Designing an antibody Fv against a periplasmic protein

The target is a periplasmic protein, or possibly one domain of it: MAAARVAFEANVDGREVWCSVSLDALNDHFGNNGTSSHDLLSAFEGGRVQIEEAARRALERNHGQSVELETNDFKTSRSM

The starting Fv (heavy chain H: and light chain L:, each numbered sequentially): VH: EVKLVESGGGLVQPGGSRKLSCAASGFTFSDYHMAWVRQAPGKGPEWVAFINSNGNKKYYADTVTGRFTISRENAKNTLYLEMSSLRSEDTAMYYCARLTPGGSSPGVMQYWGQGTSVTVSS VL: DVVMTQTPLSLPVSLGDQASISCRSSQSLHLSGQPTYLHWYLQKPGQSPKLLIYKVSNRFSGVPDRFSGSGSGTDFTLKISRVEAEDLGVYFCSQTLILPWTFGGGTKLEIK

Here is the predicted structure of the unmutated complex.
């Protein structure tokens, strides 16, 4: 369970780049307290816009290469 | 031509250790995420470990967490798997696989090496 | 973990037949607005696995068009329109939506 992640593709400047987001990030930011695969996908769907925006920012920092989002990838942008 | 060649397998006793190597050629190694996958005789493949292109993200299957370490030396075009506290259920053919970091599907293993056999037996 | 179940375990065919192999996931691989991360590999006798199809239906480079993939949700199918001798071996499906990534147990395509 500890290594669970959800894969997705993000659009960055017209191209799709694969990414992922950790279970911990989904729990911390989108209210997911479950650990089942179904709960992970539901949390992803509920947080879709914020996850995709965080992926876009992380991809820019990583020169357009795929990124693995963690809890801290959301906090800096969202504290405003 | 993309080429991946594993080495370092062999017979080992339970509780023993092994370090596997995967020599890569035919592509810019530092541009690619990599994985180790193993296959016990007569069974389907089992993902073991992942390492991203610059080596700062690593993920492991629960069956090997705390016992195996994936690493890479991009300057030497080499991927490694350090295995410790080996058990009989770790007996398998071990493959390295090249993944794609951008545009392509996550976790798609485009190219696999020929494999190196690890047998854990008393 | 997402369990991938393949049927049949063994599929005897004559050369030139159509072959159909099923893969079922223990949960839906659907994520709104995203591709479905379901892939197929062939392991020929004495060889390592090779990628055939990624994201349900996309043929990898060099894969003949007699191979096609389809499906959605939990049910996926690989079809071979006219089996050739080079197609013999074990076929595996794989999902990469949720880590840990998982594979099916395999379907052996063999000449009867």
């Amino acid at each position: 369970m500890a290594a669970a992640r959800v894969a997705f593709e993000a659009n960055v400047d017209g191209r799709e780049v694969w990414c992922s987001v950790s279970l911990d990030a989904l729990n911390d930011h989108f209210g997911n307290n479950g650990t089942s695969s179904h709960d992970l996908l539901s949390a992803f769907e509920g947080g879709r816009v914020q996850i995709e925006e965080a992926a876009r920012r992380a991809l820019e920092r990583n020169h357009g290469q795929s990124v693995e989002l963690e809890t801290n990838d959301f906090k800096t942008s969202r504290s405003m | 031509e993309v080429k991946l060649v594993e080495s370092g397998g062999g017979l080992v006793q339970p509780g023993g250790s092994r370090k596997l190597s995967c020599a890569a050629s035919g592509f810019t190694f530092s541009d690619y995420h990599m994985a180790w996958v193993r296959q016990a005789p007569g069974k389907g493949p089992e993902w073991v470990a992942f390492i991203n292109s610059n080596g700062n993200k690593k993920y492991y299957a629960d069956t090997v967490t705390g016992r195996f370490t994936i690493s890479r030396e991009n300057a030497k075009n080499t991927l490694y798997l350090e295995m410790s506290s080996l058990r009989s259920e770790d007996t398998a053919m071990y493959y390295c696989a090249r993944l794609t970091p951008g545009g392509s599907s996550p976790g798609v293993m485009q190219y696999w090496g020929q494999g190196t056999s690890v047998t854990v037996s008393s | 973990d997402v369990v991938m179940t393949q049927t049949p375990l063994s599929l005897p065919v004559s050369l030139g037949d159509q072959a159909s192999i099923s893969c079922r996931s223990s949960q839906s691989l659907h994520l709104s607005g995203q591709p479905t991360y379901l892939h197929w590999y062939l392991q020929k006798p004495g060889q390592s696995p090779k990628l055939l199809i990624y994201k349900v239906s996309n043929r990898f480079s060099g894969v003949p068009d007699r191979f096609s993939g389809s499906g959605s949700g939990t049910d996926f199918t690989l079809k071979i329109s006219r089996v050739e001798a080079e197609d013999l071996g074990v076929y595996f499906c794989s999902q990469t939506l949720i880590l840990p990534w998982t594979f099916g147990g395999g379907t052996k395509l063999e000449i009867k």

All structures and binding changes here are computational predictions, not experimental observations.

Trial 1. H:Leu99 to Ile, in CDR-H3, is expected to enhance affinity over the starting design. Leucine has no stable contact with the target, and isoleucine only grazes target Trp18. Nearby, H:Pro101 gains a backbone hydrogen bond with Trp18, and H:Pro106 shifts from target Ala7 to Glu9. The beta-branched side chain may therefore act indirectly, by adjusting how the loop sits. This design becomes the incumbent.

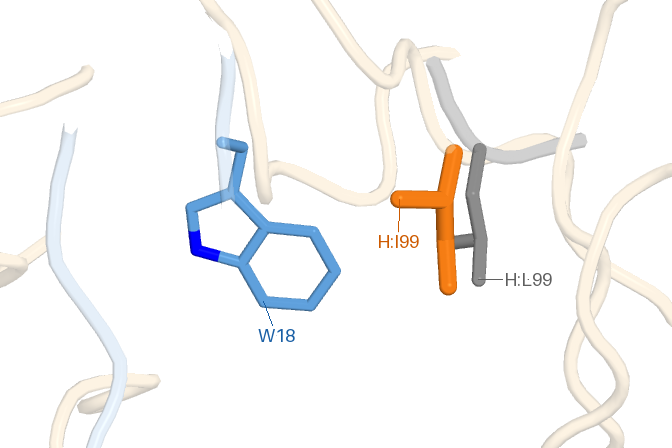
H:Leu99 to Ile beside target Trp18, with the old side chain gray, the new one orange and target residues blue. Throughout, dashed lines are the polar contacts of just the one model drawn; the text follows the consensus of the predictions, so the two can differ.

Trial 2. L:Leu31 to Phe, in CDR-L1, is also expected to enhance affinity. Leucine lies against target Leu41, Phe44 and Glu45. Phenylalanine keeps the helix residues Leu41 and Phe44, leaves Glu45, and reaches Val6 and Phe8 on a target strand. The larger nonpolar ring plausibly fills a hydrophobic patch between helix and strand more completely. L:Ser28 also gains a backbone hydrogen bond to target Ser37. The incumbent now carries H:Ile99 and L:Phe31.

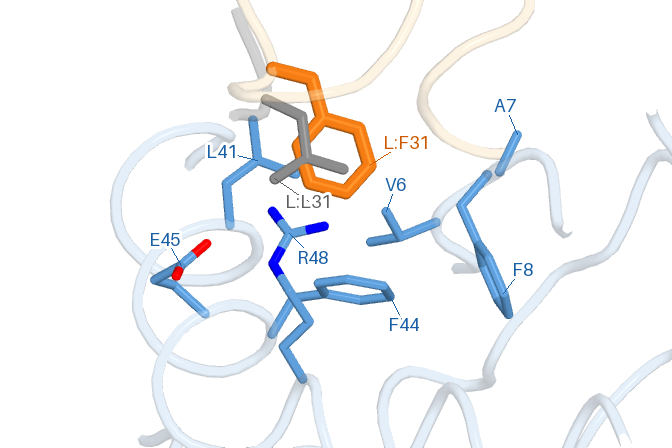
L:Leu31 to Phe with target Val6, Ala7, Phe8, Leu41, Phe44, Glu45 and Arg48.

Trial 3. H:Pro101 to Arg together with H:Gly107 to Pro, both in CDR-H3, is expected to reduce affinity sharply. Arginine loses the backbone hydrogen bond that H:Pro101 makes with target Trp18 and merely brushes that residue. The new proline rests against Trp18 more fully than glycine does, but H:Phe50 and H:Pro106 lose hold of it. Removing one proline and adding another probably reshapes the loop, though this trial cannot divide the blame. The incumbent stays.

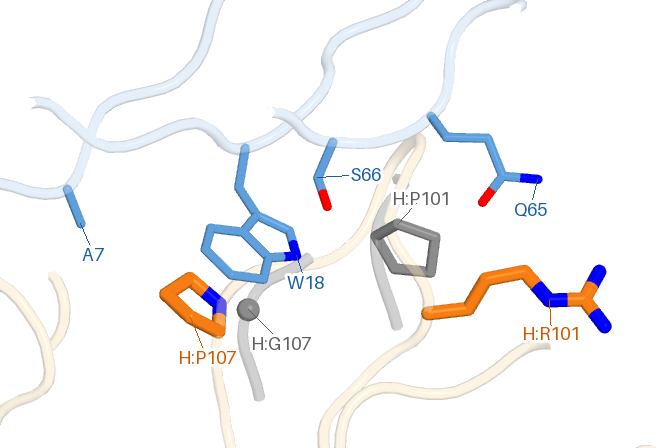
H:Pro101 to Arg and H:Gly107 to Pro with target Ala7, Trp18, Gln65 and Ser66.

Trial 4. With H:Gly103 to Met, predicted affinity falls steeply. This CDR-H3 glycine forms a backbone hydrogen bond with Glu16 on a target strand, whereas methionine has no lasting contact. The bond between H:Pro101 and target Trp18 goes too. Glycine can adopt backbone angles and close approaches that other residues cannot, so a long side chain may disturb the loop's fit. The substitution is dropped.

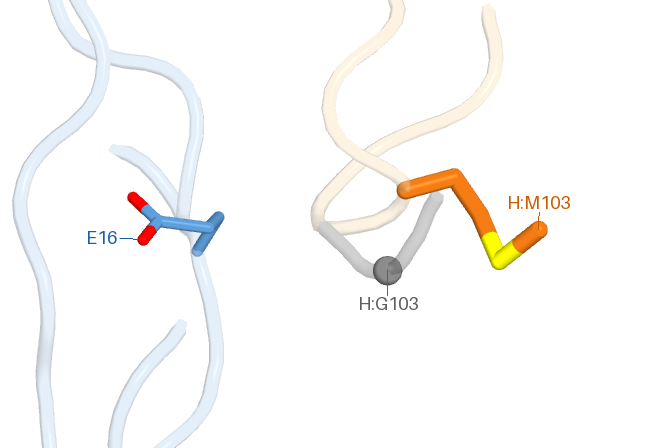
H:Gly103 to Met beside target Glu16.

Trial 5. H:Gly107 to Pro, this time alone, is expected to reduce affinity. Proline again turns a glancing contact with target Trp18 into real packing, and H:Thr100 gains a backbone hydrogen bond to that residue. In exchange, H:Pro101 loses its bond to Trp18, H:Asn52 loses one to target Glu68, and H:Pro106 leaves target Glu9. The trade appears unfavorable, and the incumbent stands. The loss is milder than in trial 3, suggesting that H:Arg101 does additional harm there.

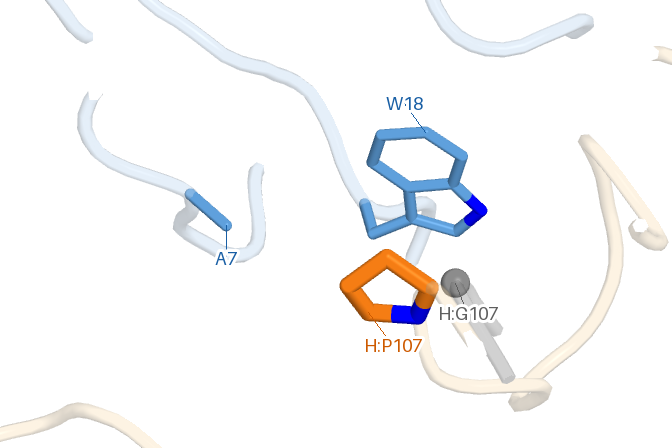
H:Gly107 to Pro with target Ala7 and Trp18.

Trial 6. Changing L:Gln27 to Thr in CDR-L1 lowers predicted affinity. Glutamine lies against target Ser36 and hydrogen bonds to the backbone of Ser37, where a helix begins. Threonine still touches Ser37 but makes no such bond, probably because it is too short. L:Ser28 also loses its bond to Ser37, and L:Phe31 slips off target Phe8. Glutamine is retained.

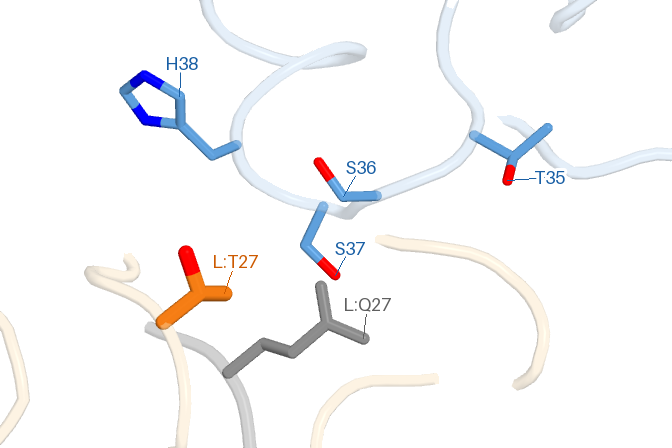
L:Gln27 to Thr with target Thr35, Ser36, Ser37 and His38.

Trial 7. L:Leu99 to Tyr, in CDR-L3, is expected to reduce affinity greatly. Leucine lies alongside target Arg5, and their backbones share a hydrogen bond. Tyrosine preserves both interactions and adds contact with target Ala4, with nothing lost elsewhere. The contacts do not explain this result, a reminder that touching more of the target need not help. The incumbent is unchanged.

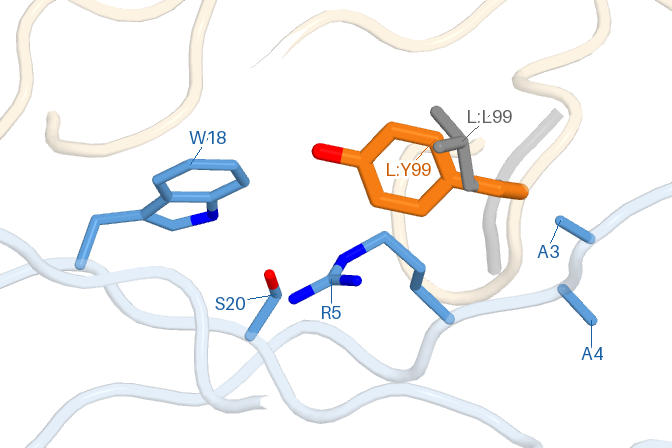
L:Leu99 to Tyr with target Ala3, Ala4, Arg5, Trp18 and Ser20.

Trial 8. Combining H:Gly103 to Ala with L:Gln27 to Tyr gives a large predicted loss of affinity. Unlike methionine, alanine keeps the backbone bond to target Glu16, and it adds some packing there. Tyrosine abandons target Ser36 and Ser37, instead hydrogen bonding to His38 and leaning on His38 and Leu41. The bond from L:Ser28 to Ser37 disappears, as in trial 6, and H:Phe50 leaves target Trp18. Either substitution could be responsible, and neither is kept.

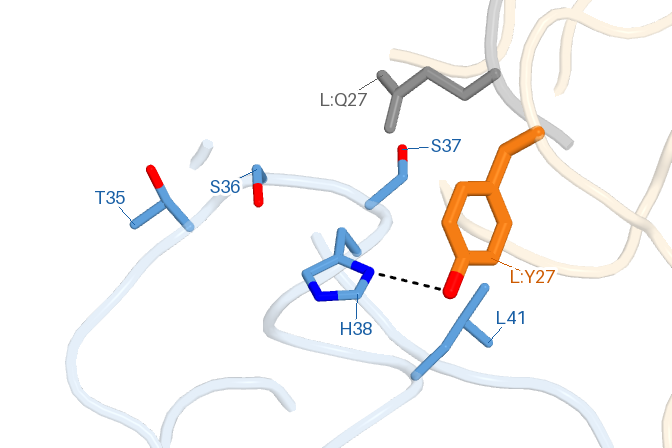
L:Gln27 to Tyr with target Thr35, Ser36, Ser37, His38 and Leu41.

Trial 9. L:Pro35 to Arg, in CDR-L1, is expected to reduce affinity severely. Proline sits against target Glu9, so a positive charge might seem a natural partner. However, the variant cannot be placed on the target reliably, leaving no new contacts to interpret. Proline's ring may be needed to hold the loop in shape, and it stays.

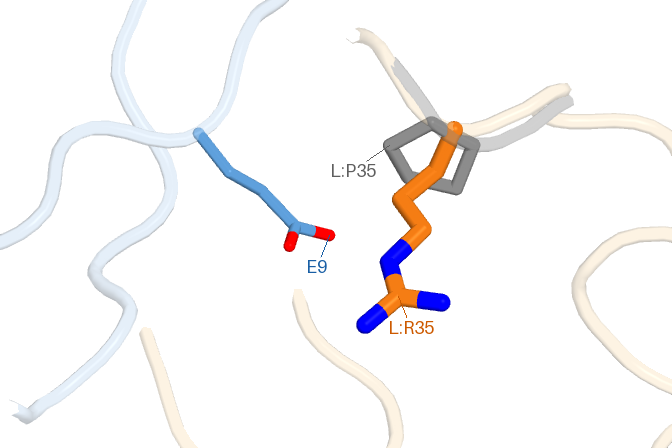
L:Pro35 to Arg beside target Glu9.

Trial 10. Predicted affinity drops heavily with L:Leu97 to Glu in CDR-L3. Leucine makes a backbone hydrogen bond with target Ala7 while its side chain meets target Leu41. The modelled binding position of the glutamate variant is too uncertain to read. A likely difficulty is the cost of bringing a charge into these nonpolar surroundings. The incumbent holds.

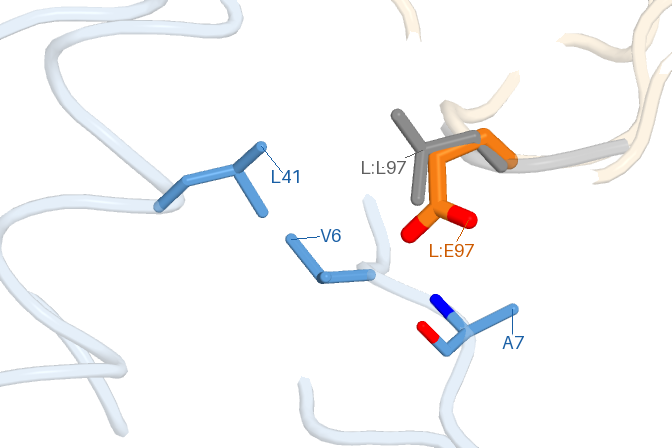
L:Leu97 to Glu, overlaid on the earlier design's pose, with target Val6, Ala7 and Leu41.

Trial 11. L:Phe31 to Tyr plus L:Leu97 to Arg is expected to reduce affinity by a wide margin. Tyrosine gives up target Val6, Phe8 and Phe44 and lies against Leu41 and Glu45, perhaps because its hydroxyl suits the hydrophobic patch poorly. Arginine keeps the backbone pairing with target Ala7 and bonds further to that backbone, but loses Leu41. The hydrogen bonds to target Ser37 also vanish. Both substitutions add polarity to a greasy region, but their effects cannot be separated. Both are discarded.

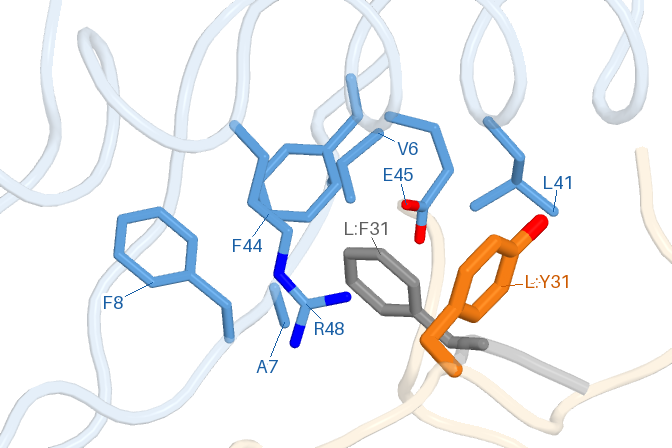
L:Phe31 to Tyr with target Val6, Ala7, Phe8, Leu41, Phe44, Glu45 and Arg48.

Trial 12. For L:Pro35 to Asn, much weaker binding is predicted. As with arginine, no trustworthy complex emerges to show what replaces proline's contact with target Glu9. A long charged residue and a small neutral one fare similarly, which suggests that the loss of proline itself is the problem. The incumbent remains the design from trial 2.

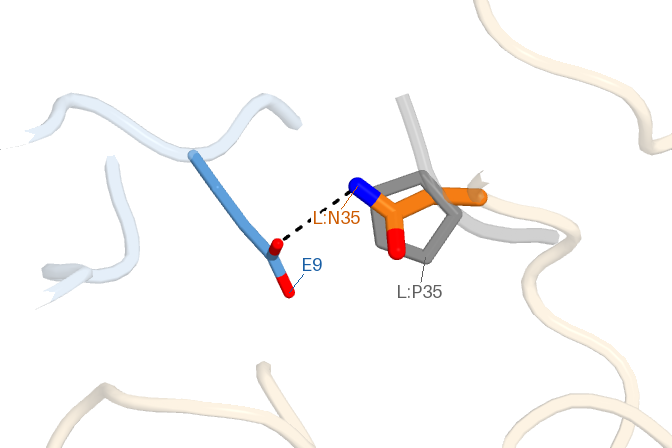
L:Pro35 to Asn beside target Glu9.

Trial 13. H:Gly107 to Pro paired with L:Leu99 to Arg is expected to enhance affinity. Proline settles against target Trp18, with the same surrounding gains and losses as in trial 5. Arginine preserves leucine's backbone bond and packing with target Arg5 and adds a salt bridge to Glu68, on a target loop. That bridge apparently outweighs the nearby positive charge of Arg5. Since the proline alone is unfavorable on the same incumbent, arginine probably drives the gain, although it is never tested without the proline. Both enter the new incumbent.

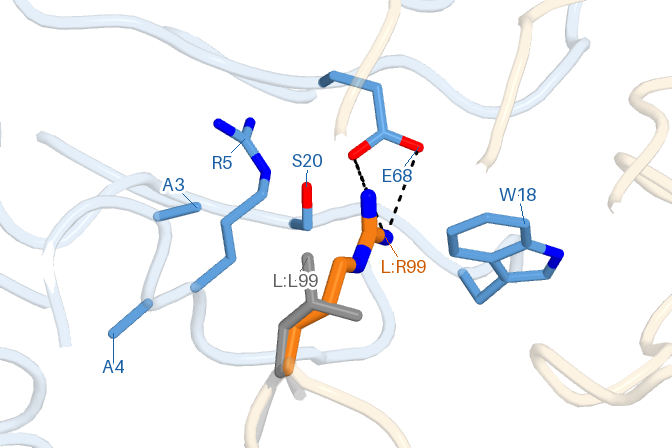
L:Leu99 to Arg with target Ala3, Ala4, Arg5, Trp18, Ser20 and Glu68.

Trial 14. H:Pro101 to Tyr is expected to reduce affinity markedly. In the current incumbent, this proline nestles against target Gln65 and hydrogen bonds through its backbone to Ser66. Tyrosine loses the bonding and only skims Gln65. Taken with trial 3, this suggests that a compact, rigid residue positions the backbone better than a bulky one. Proline is kept.

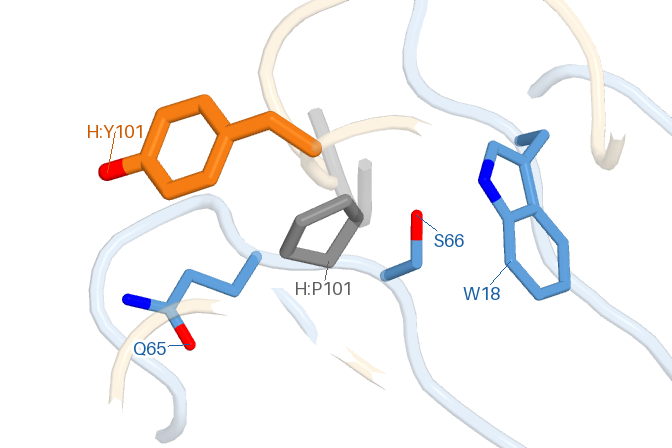
H:Pro101 to Tyr with target Trp18, Gln65 and Ser66.

Trial 15. H:Ser105 to Ala, in CDR-H3, lowers predicted affinity. Both residues have only marginal contact with target Trp18, and nothing else changes at the interface, so the contacts offer no explanation. The serine hydroxyl might support the loop's own structure. The incumbent stays.

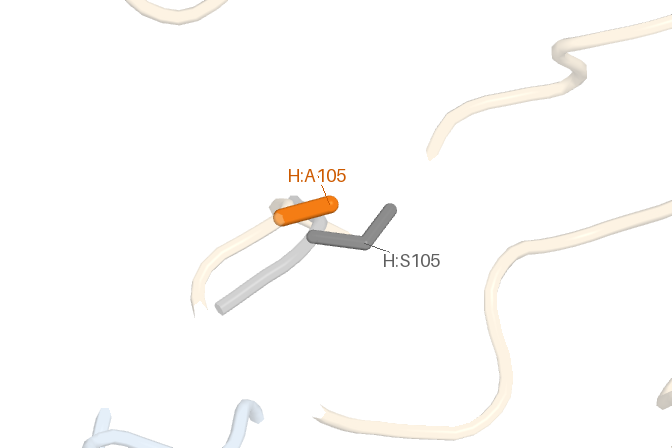
H:Ser105 to Ala, with no target residue close enough to be drawn.

The best design overall comes from trial 13 and carries H:Leu99 to Ile, H:Gly107 to Pro, L:Leu31 to Phe and L:Leu99 to Arg. Its interface is confidently modelled, and it is expected to bind far more strongly than the starting design.

Its sequence is: VH: EVKLVESGGGLVQPGGSRKLSCAASGFTFSDYHMAWVRQAPGKGPEWVAFINSNGNKKYYADTVTGRFTISRENAKNTLYLEMSSLRSEDTAMYYCARITPGGSSPPVMQYWGQGTSVTVSS VL: DVVMTQTPLSLPVSLGDQASISCRSSQSLHFSGQPTYLHWYLQKPGQSPKLLIYKVSNRFSGVPDRFSGSGSGTDFTLKISRVEAEDLGVYFCSQTLIRPWTFGGGTKLEIK

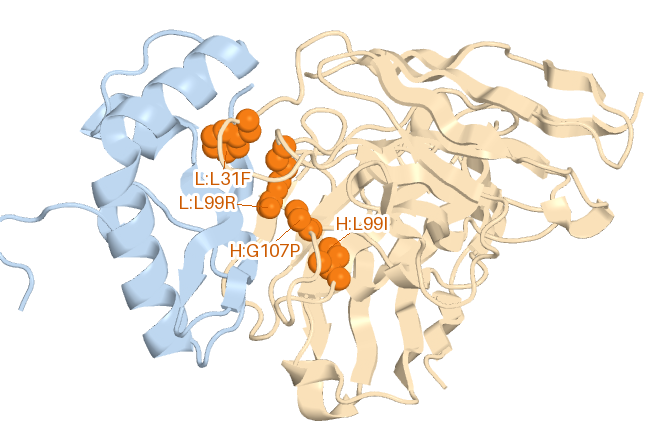
The final complex, with the target pale blue, the binder pale orange and side chains that differ from the start as orange spheres.

On the light chain, the predictions favor a nonpolar aromatic ring at L:31 to cover target Val6, Phe8, Leu41 and Phe44. They favor leucine at L:97 and arginine at L:99, whose backbones pair with target Ala7 and Arg5, with the arginine also reaching Glu68. Glutamine at L:27 suits target Ser37, and proline at L:35 suits Glu9, which also forms a salt bridge with L:Lys55.

On the heavy chain, they favor isoleucine at H:99, proline at H:101 against target Gln65 and Ser66, glycine at H:103 and serine at H:105. H:His33 and H:Pro107 cover target Trp18, though that proline is supported only in combination with L:Arg99. H:Phe50, H:Lys57 and H:Tyr59 engage target Glu68 but are never varied.

The predictions argue against charged or polar groups near the hydrophobic patch, replacing L:Pro35 or H:Pro101, a long side chain at H:103, threonine at L:27 and tyrosine at L:99.